The binder covers a largely helical surface, edged by loops and strands, on a PTS EIIA type-2 domain-containing protein from Companilactobacillus. It is a 65-residue minibinder with an N-terminal loop and three helices. Every structure and binding outcome here comes from computational prediction, with nothing measured.

Target sequence: MKLTNENVFTNIYLPNANEIQILSTISQVIADKLGINEQEIKSGFLAREAAGSTAFGGKVAIPHANSSDIDEPNIFIMTFDDDINWNSSDDQPVNVVIALIMPRNSHEKDYHYIVKNLREELTNQDIVDKFQNNLDNPDTLVQLVEDSIAQKSTN

Starting binder sequence: MNFDKDISEEAIKLYEKLRKAIRQFFEARGLDADENFDEFLDDGGEETQKFKRQLKRILKKIIKQ

Modelled complex:
Amino acid sequence: MKLTNENVFTNIYLPNANEIQILSTISQVIADKLGINEQEIKSGFLAREAAGSTAFGGKVAIPHANSSDIDEPNIFIMTFDDDINWNSSDDQPVNVVIALIMPRNSHEKDYHYIVKNLREELTNQDIVDKFQNNLDNPDTLVQLVEDSIAQKSTN
Amino acid sequence: MNFDKDISEEAIKLYEKLRKAIRQFFEARGLDADENFDEFLDDGGEETQKFKRQLKRILKKIIKQ
């Protein structure tokens, strides 16, 4: 699993954006950074979001897609100056996007626990507050996401 | 960081068409799309491949916007 400060983009200015615009933009950024097929991950992000909003709560969206061009999960963190009007079932605004790219051709155990663990941790207001207080701090954002995926809870 | 803002009203319409197609596919099988979509992507079955081609056609139109 790859998540470093180089995968973090803070204080993005994109007023009046919606989830379609964000998914299209992050696909371009991620594909350029990783040297992977943009159209594959853009299609994956849009299709997954269309199946059900990945804005599960805590002002965070967790879009995810598969790529044929990687061999391990890659995580990107984006924060935004303004709340994004993300079309979620809960009508929650979003200012943090945690994008997950998963290998398509792996027989390894599914990586869906990453999304599940992040989603569960984001029901904890203390965790949500930590994200909101660190929107401009790449090191802390990386640590928060890593700790949330590792999830210490016995639930 | 600066992002290109380039989403047309046609792209929005096509996205709603995509949502409807996915919902209809899973509902016809008694399944919830949100709960089953990730596993569905890993499925190589013939019926799944036909549906993926349908989605690909819609997605291509959205991407061209």

Each design changes the binder and is compared with the template, the best design so far, beginning with the starting sequence.

## Design 1: Tyr15

The change p.Tyr15Val lowers predicted affinity. From the binder's first helix, Tyr15 lies against target Ile20, Leu46 and Ala50 and hydrogen-bonds to the Ala50 backbone. Valine reaches only Ile20. It is hydrophobic enough, but probably too short to span this patch.

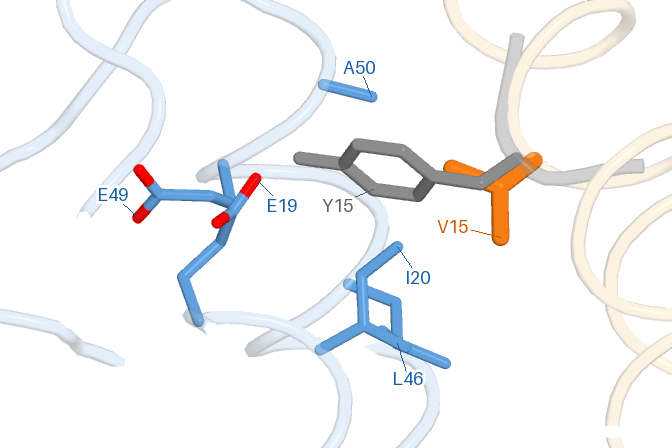
The p.Tyr15Val site with target Ile20, Leu46 and Ala50, showing the old side chain in gray, the new in orange and target residues in blue. Only one of the repeated predictions is pictured each time, with dashes for its possible hydrogen bonds; some don't hold up in repeat predictions, and the text doesn't count them.

## Design 2: The loop and Asp42

With p.Phe3Val/p.Lys5Val/p.Asp6Thr/p.Asp42Phe, predicted affinity is lower. In the binder's loop, Phe3 covers target Ile12, Leu14 and Thr25, whereas valine retains only Thr25. Positions 5 and 6 contribute little contact before or after. Phe42, in the second helix, finds new packing against target His107 and Glu108. Reduced hydrophobic coverage in the loop may outweigh that gain, but the changes cannot be separated.

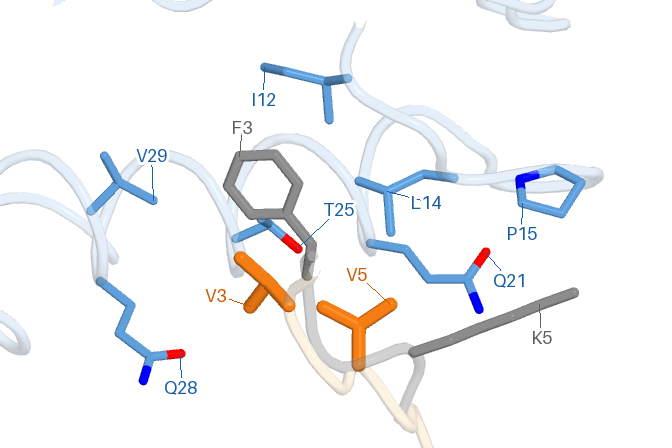
The p.Phe3Val/p.Lys5Val sites with target Ile12, Leu14, Gln21 and Thr25.

## Design 3: Ile7

Predicted affinity is higher with p.Ile7Pro, which becomes the template. This loop position keeps touching target Ile20 and trades Gln21 for Asn18. Binder Tyr15 also gains a hydrogen bond to the backbone of target Leu46. A small repositioning of the loop and the adjoining helix may account for the improvement.

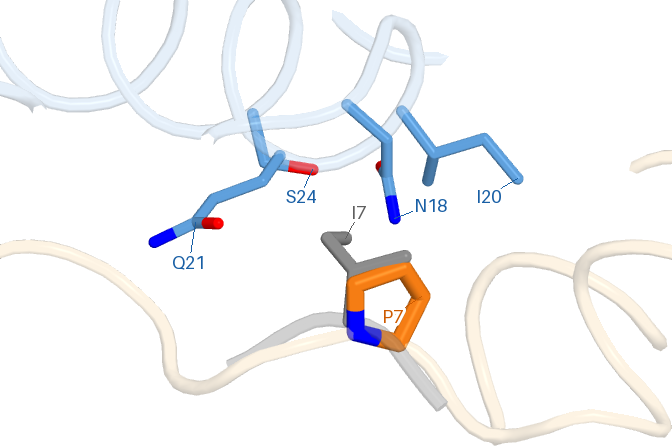
The p.Ile7Pro site with target Asn18, Ile20 and Gln21.

## Design 4: Pro7

The change p.Pro7Val leaves predicted affinity about the same, and the template keeps proline. Valine gives up target Asn18 and touches Ile20 and Gln21, just as isoleucine did. Neither the Asn18 contact nor proline's rigid ring therefore seems essential. Both proline and valine are smaller than isoleucine, so compactness may be what suits this spot.

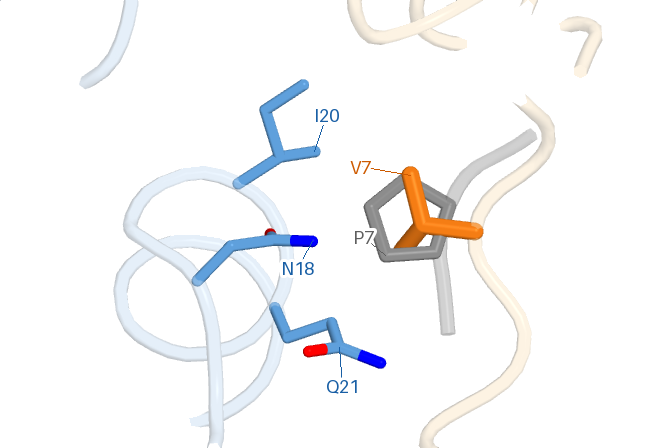
The p.Pro7Val site with target Asn18, Ile20 and Gln21.

## Design 5: Ala33

For p.Ala33Tyr, predicted affinity is far lower. Ala33, in the binder's second helix, rests against target Ala51, and with tyrosine the complex has no reliable arrangement. Facing alanines let two backbones approach closely, and an aromatic ring probably cannot fit there.

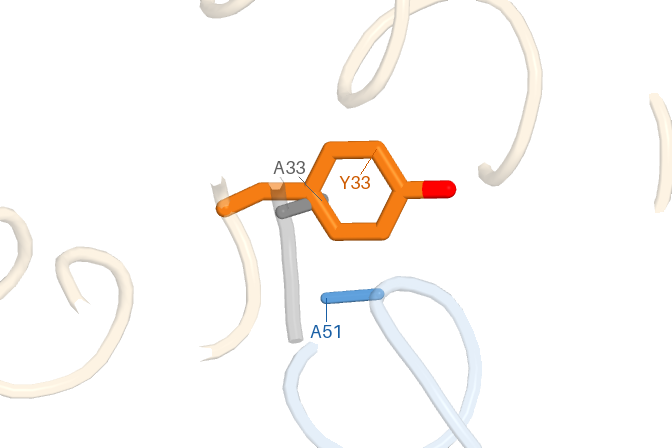
The p.Ala33Tyr site with target Ala51.

## Design 6: Ala11

Introducing p.Ala11Asp gives much lower predicted affinity. Ala11, in the first helix, only grazes target Ile20, and aspartate makes no lasting contact. Nearby binder Tyr15 loses the hydrogen bond and packing it has with target Glu19 in the current template, along with its bond to the Leu46 backbone. A carboxylate is costly to strip of water and may disturb this hydrophobic neighborhood.

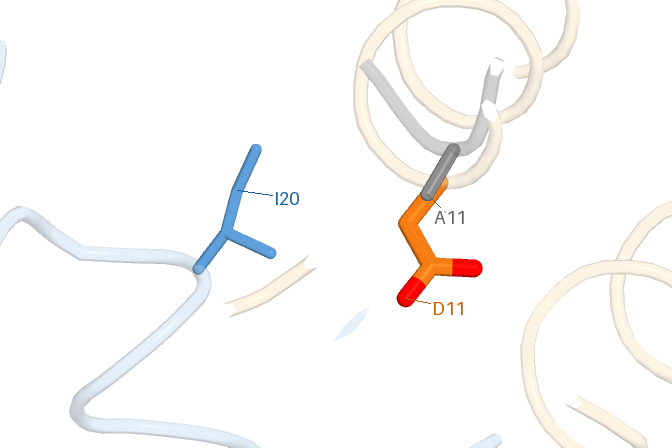
The p.Ala11Asp site with target Ile20.

## Design 7: Glu39

Predicted affinity is essentially unchanged by p.Glu39Asp, so the template stays. Either acid at this second-helix position merely brushes target His112. Binder Tyr15 loses its hydrogen bond to the target Leu46 backbone at no evident cost, which cautions against crediting that bond for the gain in design 3.

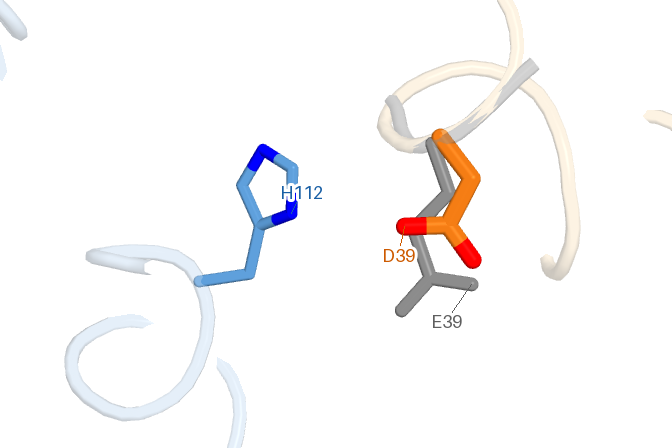
The p.Glu39Asp site with target His112.

## Design 8: Changes across the helices

The combination p.Arg19Ile/p.Glu39Ile/p.Leu59Asn/p.Ile63Tyr lowers predicted affinity sharply. No dependable binding mode emerges, so only the old contacts can guide us. Binder Arg19 forms a salt bridge with target Glu19 and leans on Ala50, while Glu39 is peripheral. In the third helix, Leu59 meets target Ser43 and Leu46, and Ile63 meets Lys42 and Ser43. Removing a charge pair, making a hydrophobic contact polar and adding bulk could each contribute.

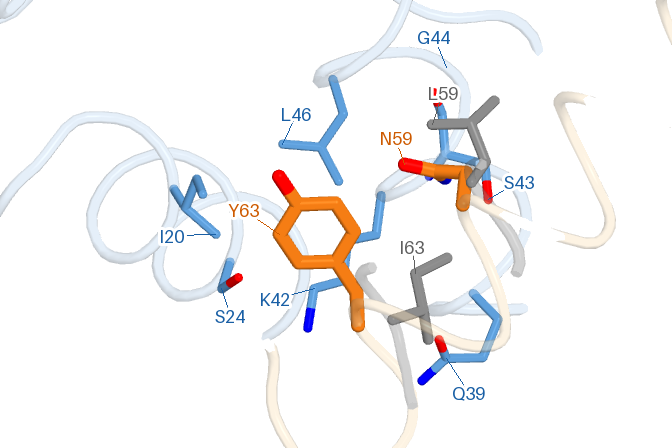
The p.Leu59Asn/p.Ile63Tyr sites with target Lys42, Ser43 and Leu46, with the variant laid onto the earlier design's pose.

## Design 9: The second and third helices

With p.Phe37Tyr/p.Glu39Lys/p.Asp42Asn/p.Ile63Met, predicted affinity holds about level, and the template is retained. Tyr37 preserves the phenylalanine's contacts with target Ala47, Arg48 and Ala51. Binder positions 39 and 42 remain marginal, and Met63 keeps target Lys42 while exchanging Ser43 for Gln39. Elsewhere, binder Arg19 gains a hydrogen bond to target Asn87, and binder Ile22 reaches Ala47. Keeping the ring at 37 and a hydrophobic chain at 63 plausibly preserves the fit.

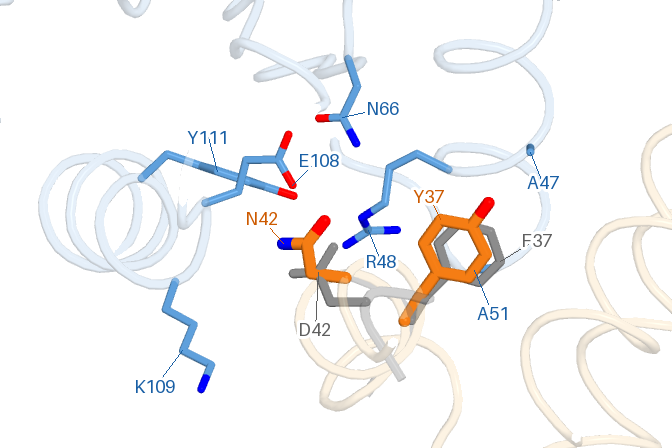
The p.Phe37Tyr/p.Asp42Asn sites with target Ala47, Arg48, Ala51 and Asn66.

## Design 10: Ile22 and Leu59

Predicted affinity is far lower for p.Ile22Ala/p.Leu59Glu. Ile22, in the first helix, covers target Ala50 and Ala51, which alanine scarcely reaches. Glu59 hydrogen-bonds to target Ser43 but abandons Leu46. The binder shifts: its Phe51 and Leu55 meet target Ala47 and its Ile62 meets Ile20, while its Asp34 loses Ala51 and Gly52 and its Tyr15 loses the bond to Glu19. The new contacts apparently cannot replace the original hydrophobic fit.

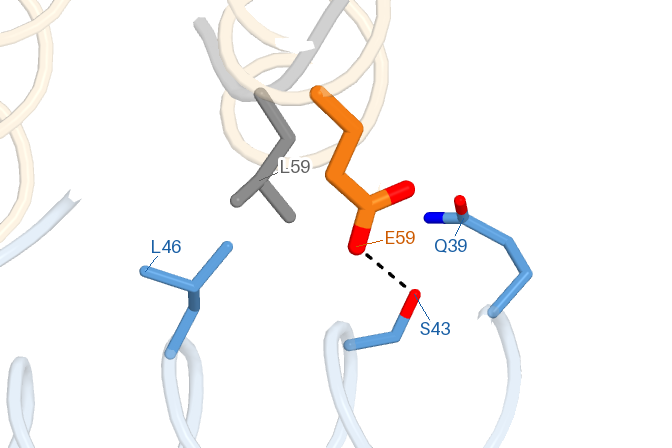
The p.Leu59Glu site with target Ser43 and Leu46, with the old binder laid onto the new pose.

## Design 11: Phe37

On its own, p.Phe37Leu makes predicted affinity much lower. The binder's ring spans target Ala47, Arg48 and Ala51, but leucine touches only Ala51, and the bond from binder Tyr15 to the target Leu46 backbone also disappears. Read alongside design 9, this suggests that position 37 needs a broad, flat side chain.

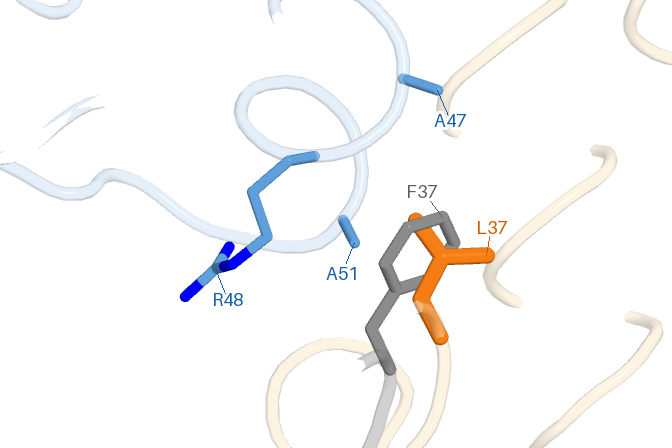
The p.Phe37Leu site with target Ala47, Arg48 and Ala51.

## Design 12: The loop, Phe37 and Ile63

Under p.Asp4Ala/p.Lys5Asn/p.Phe37Tyr/p.Ile63Ser, predicted affinity is lower. Binder Asp4 sits near target Glu38 and pairs with Lys42. Alanine sheds both the repulsion and the salt bridge, making a backbone hydrogen bond to Thr25 instead. Asn5 has no persistent contact, and Tyr37 again keeps the ring's partners. Ser63 loses the packing against target Lys42 and Ser43. Binder Ile22 gains target Ala47, but binder Tyr15 loses Glu19 and its bond to Leu46. The smaller residue at 63 is one plausible cause among several.

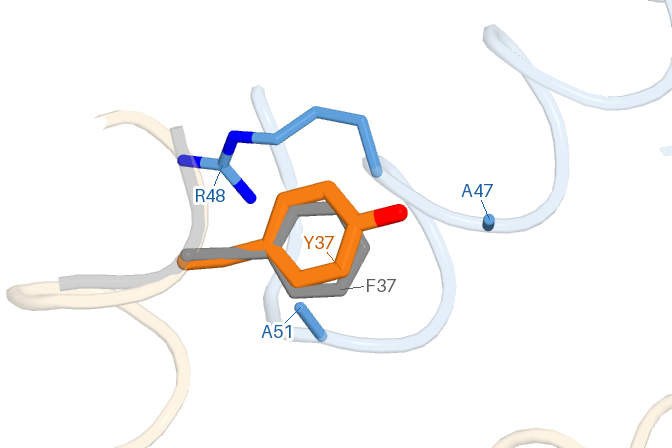
The p.Phe37Tyr site with target Ala47, Arg48 and Ala51.

## Design 13: Arg19

The change p.Arg19Glu yields far lower predicted affinity. The binder's arginine pairs with target Glu19 and lies against Ala50, and with glutamate no convincing complex forms. The reversal likely turns attraction into repulsion, though it also shortens the side chain that covers Ala50.

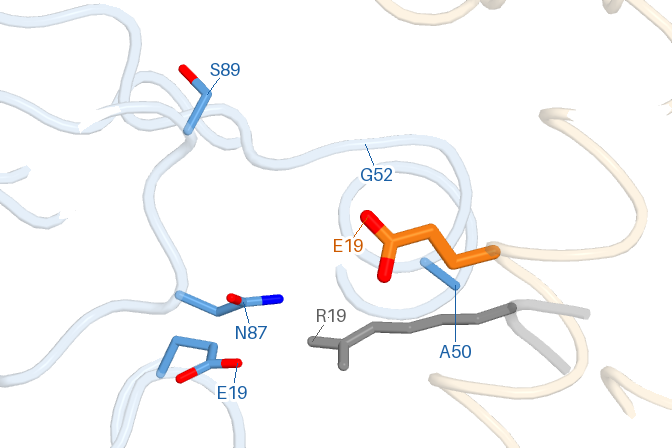
The binder's p.Arg19Glu site with target Glu19 and Ala50.

## Design 14: Ala11

Predicted affinity is lower with p.Ala11Met. Methionine makes fuller contact with target Ile20 than alanine does, yet binder Tyr15 loses the same interactions with target Glu19 and Leu46 as in design 6. Since both a charged and a nonpolar replacement do this, space at position 11 is probably tight, with aspartate's charge adding a further penalty.

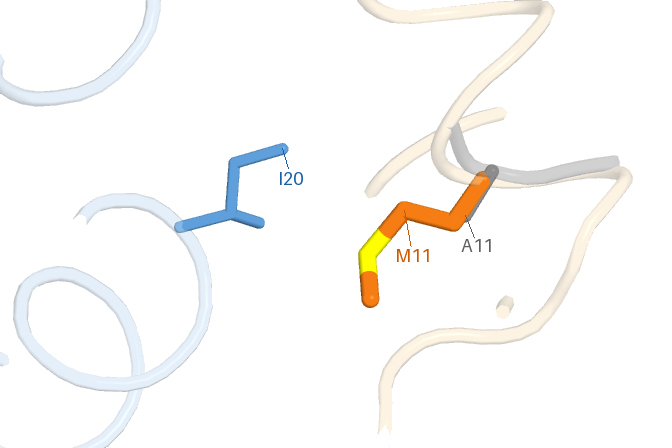
The p.Ala11Met site with target Ile20.

## Design 15: Met1 and the helices

The set p.Met1Arg/p.Leu18Glu/p.Phe37Lys/p.Ile62Arg sends predicted affinity much lower. In the template, binder Met1 contacts target Phe9 and Val29, Leu18 contacts Ala50, Phe37 covers Ala47, Arg48 and Ala51, and Ile62 skims Leu46. The variant cannot be placed reliably. Each change puts a charge at a mostly nonpolar contact, a likely explanation for the group, though no single change can be blamed.

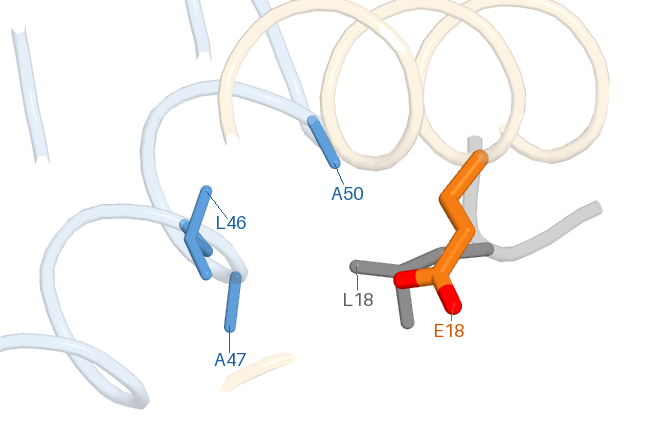
The p.Leu18Glu site with target Leu46, Ala47 and Ala50, with the variant laid onto the earlier design's pose.

## Design 16: The loop, Arg19 and Phe37

For p.Phe3Tyr/p.Pro7Leu/p.Arg19Met/p.Phe37Leu, predicted affinity is far lower. The binding mode is too uncertain to read new contacts. In the template's loop, Phe3 touches target Thr25 and Pro7 touches Asn18 and Ile20, and both residues grow here. Binder Met19 cannot form a salt bridge with target Glu19. Leu37 was very costly alone in design 11, so this result says little about the other changes.

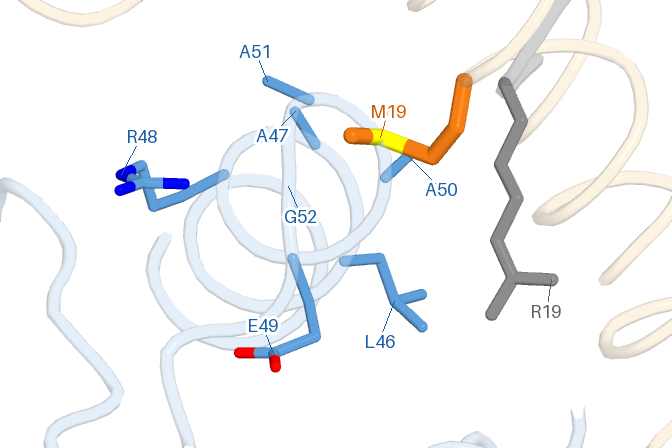
The p.Arg19Met site with target Ala50 and its neighbors, with the variant laid onto the earlier design's pose.

## Design 17: Asp6 and Ile22

With p.Asp6Gly/p.Ile22Leu, predicted affinity is higher, and both changes enter the template. Gly6 gives up the aspartate's hydrogen bond to target Gln21. Leu22 keeps target Ala50 and Ala51 and adds Ala47. Binder Arg23 now hydrogen-bonds to the Ala50 backbone, and both it and binder Phe26 settle against Ala51.

Meanwhile, binder Tyr15 loses its hydrogen bonds to target Glu19, Leu46 and Ala50, so they appear dispensable in this setting. Closer packing over the alanines may explain the gain, although neither change is tested alone.

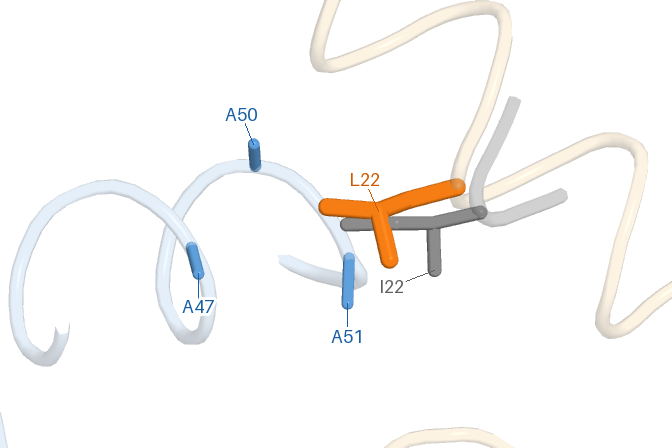
The p.Ile22Leu site with target Ala47, Ala50 and Ala51.

## Design 18: The loop and Glu16

The combination p.Phe3Ile/p.Asp4Ser/p.Gly6Glu/p.Glu16Lys gives higher predicted affinity and is carried forward. Ile3 keeps only target Leu14, releasing Ile12 and Thr25. At binder position 4, the backbone hydrogen bond to target Gln21 persists, and serine adds hydrogen bonds with Ser24, Thr25 and Gln28 while nestling against Ser24 and Thr25. Glu6 and Lys16 make little or no contact, and binder Phe26 leaves target Ala51. A small hydroxyl-bearing residue suits this polar stretch of helix, making Ser4 the likeliest contributor, though it is not isolated.

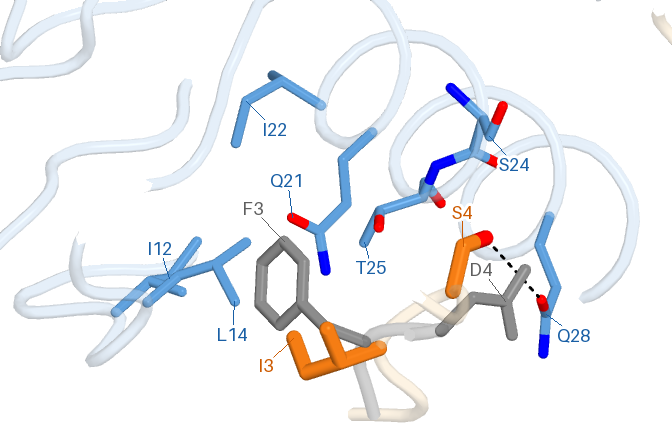
The p.Phe3Ile/p.Asp4Ser sites with target Leu14, Gln21, Ser24, Thr25 and Gln28.

## What the target wants

Design 18 is the best overall, with a confidently modelled interface and far higher predicted affinity than the start. It differs from the starting binder by p.Phe3Ile/p.Asp4Ser/p.Asp6Glu/p.Ile7Pro/p.Glu16Lys/p.Ile22Leu.

Final binder sequence: MNISKEPSEEAIKLYKKLRKALRQFFEARGLDADENFDEFLDDGGEETQKFKRQLKRILKKIIKQ

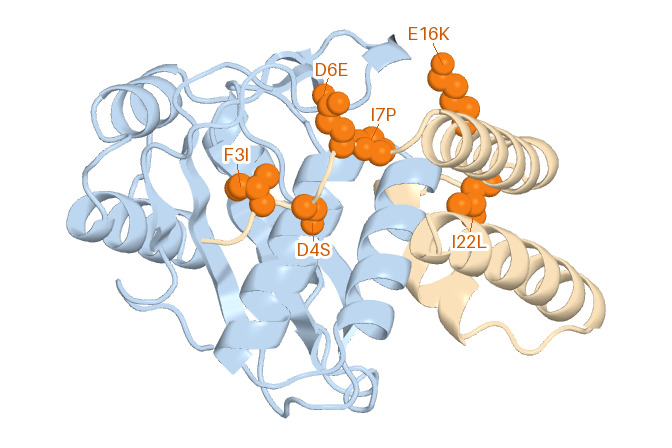
The final complex, with the target in pale blue, the binder in pale orange and side chains that differ from the start as orange spheres.

The predictions favor close, nonpolar coverage of target Leu46, Ala47, Ala50 and Ala51. On the binder, that means a large side chain such as tyrosine at 15, an aromatic ring at 37 and small residues at 11 and 33. Grouped changes also support hydrophobic residues at 18, 22, 59 and 63, with leucine at 22 in the best design.

Around this center, the models favor arginine at binder position 19, near target Glu19 and Ala50. Binder Arg23 bonds to the target Ala50 backbone and binder Asp34 pairs with target Arg48 and Arg119, though neither is varied. The best design's loop sets Met1 and Ile3 against the hydrophobic patch of target Phe9, Ile12, Leu14 and Val29, Ser4 against the polar helix face, and a compact residue at 7 beside target Ile20.

The predictions argue against bulk at binder positions 11 and 33, acids at 11 and 19, smaller aliphatic replacements for the rings at 15 and 37, and charges on the nonpolar contact surface. They favor keeping the central fit intact over adding a contact that disturbs it.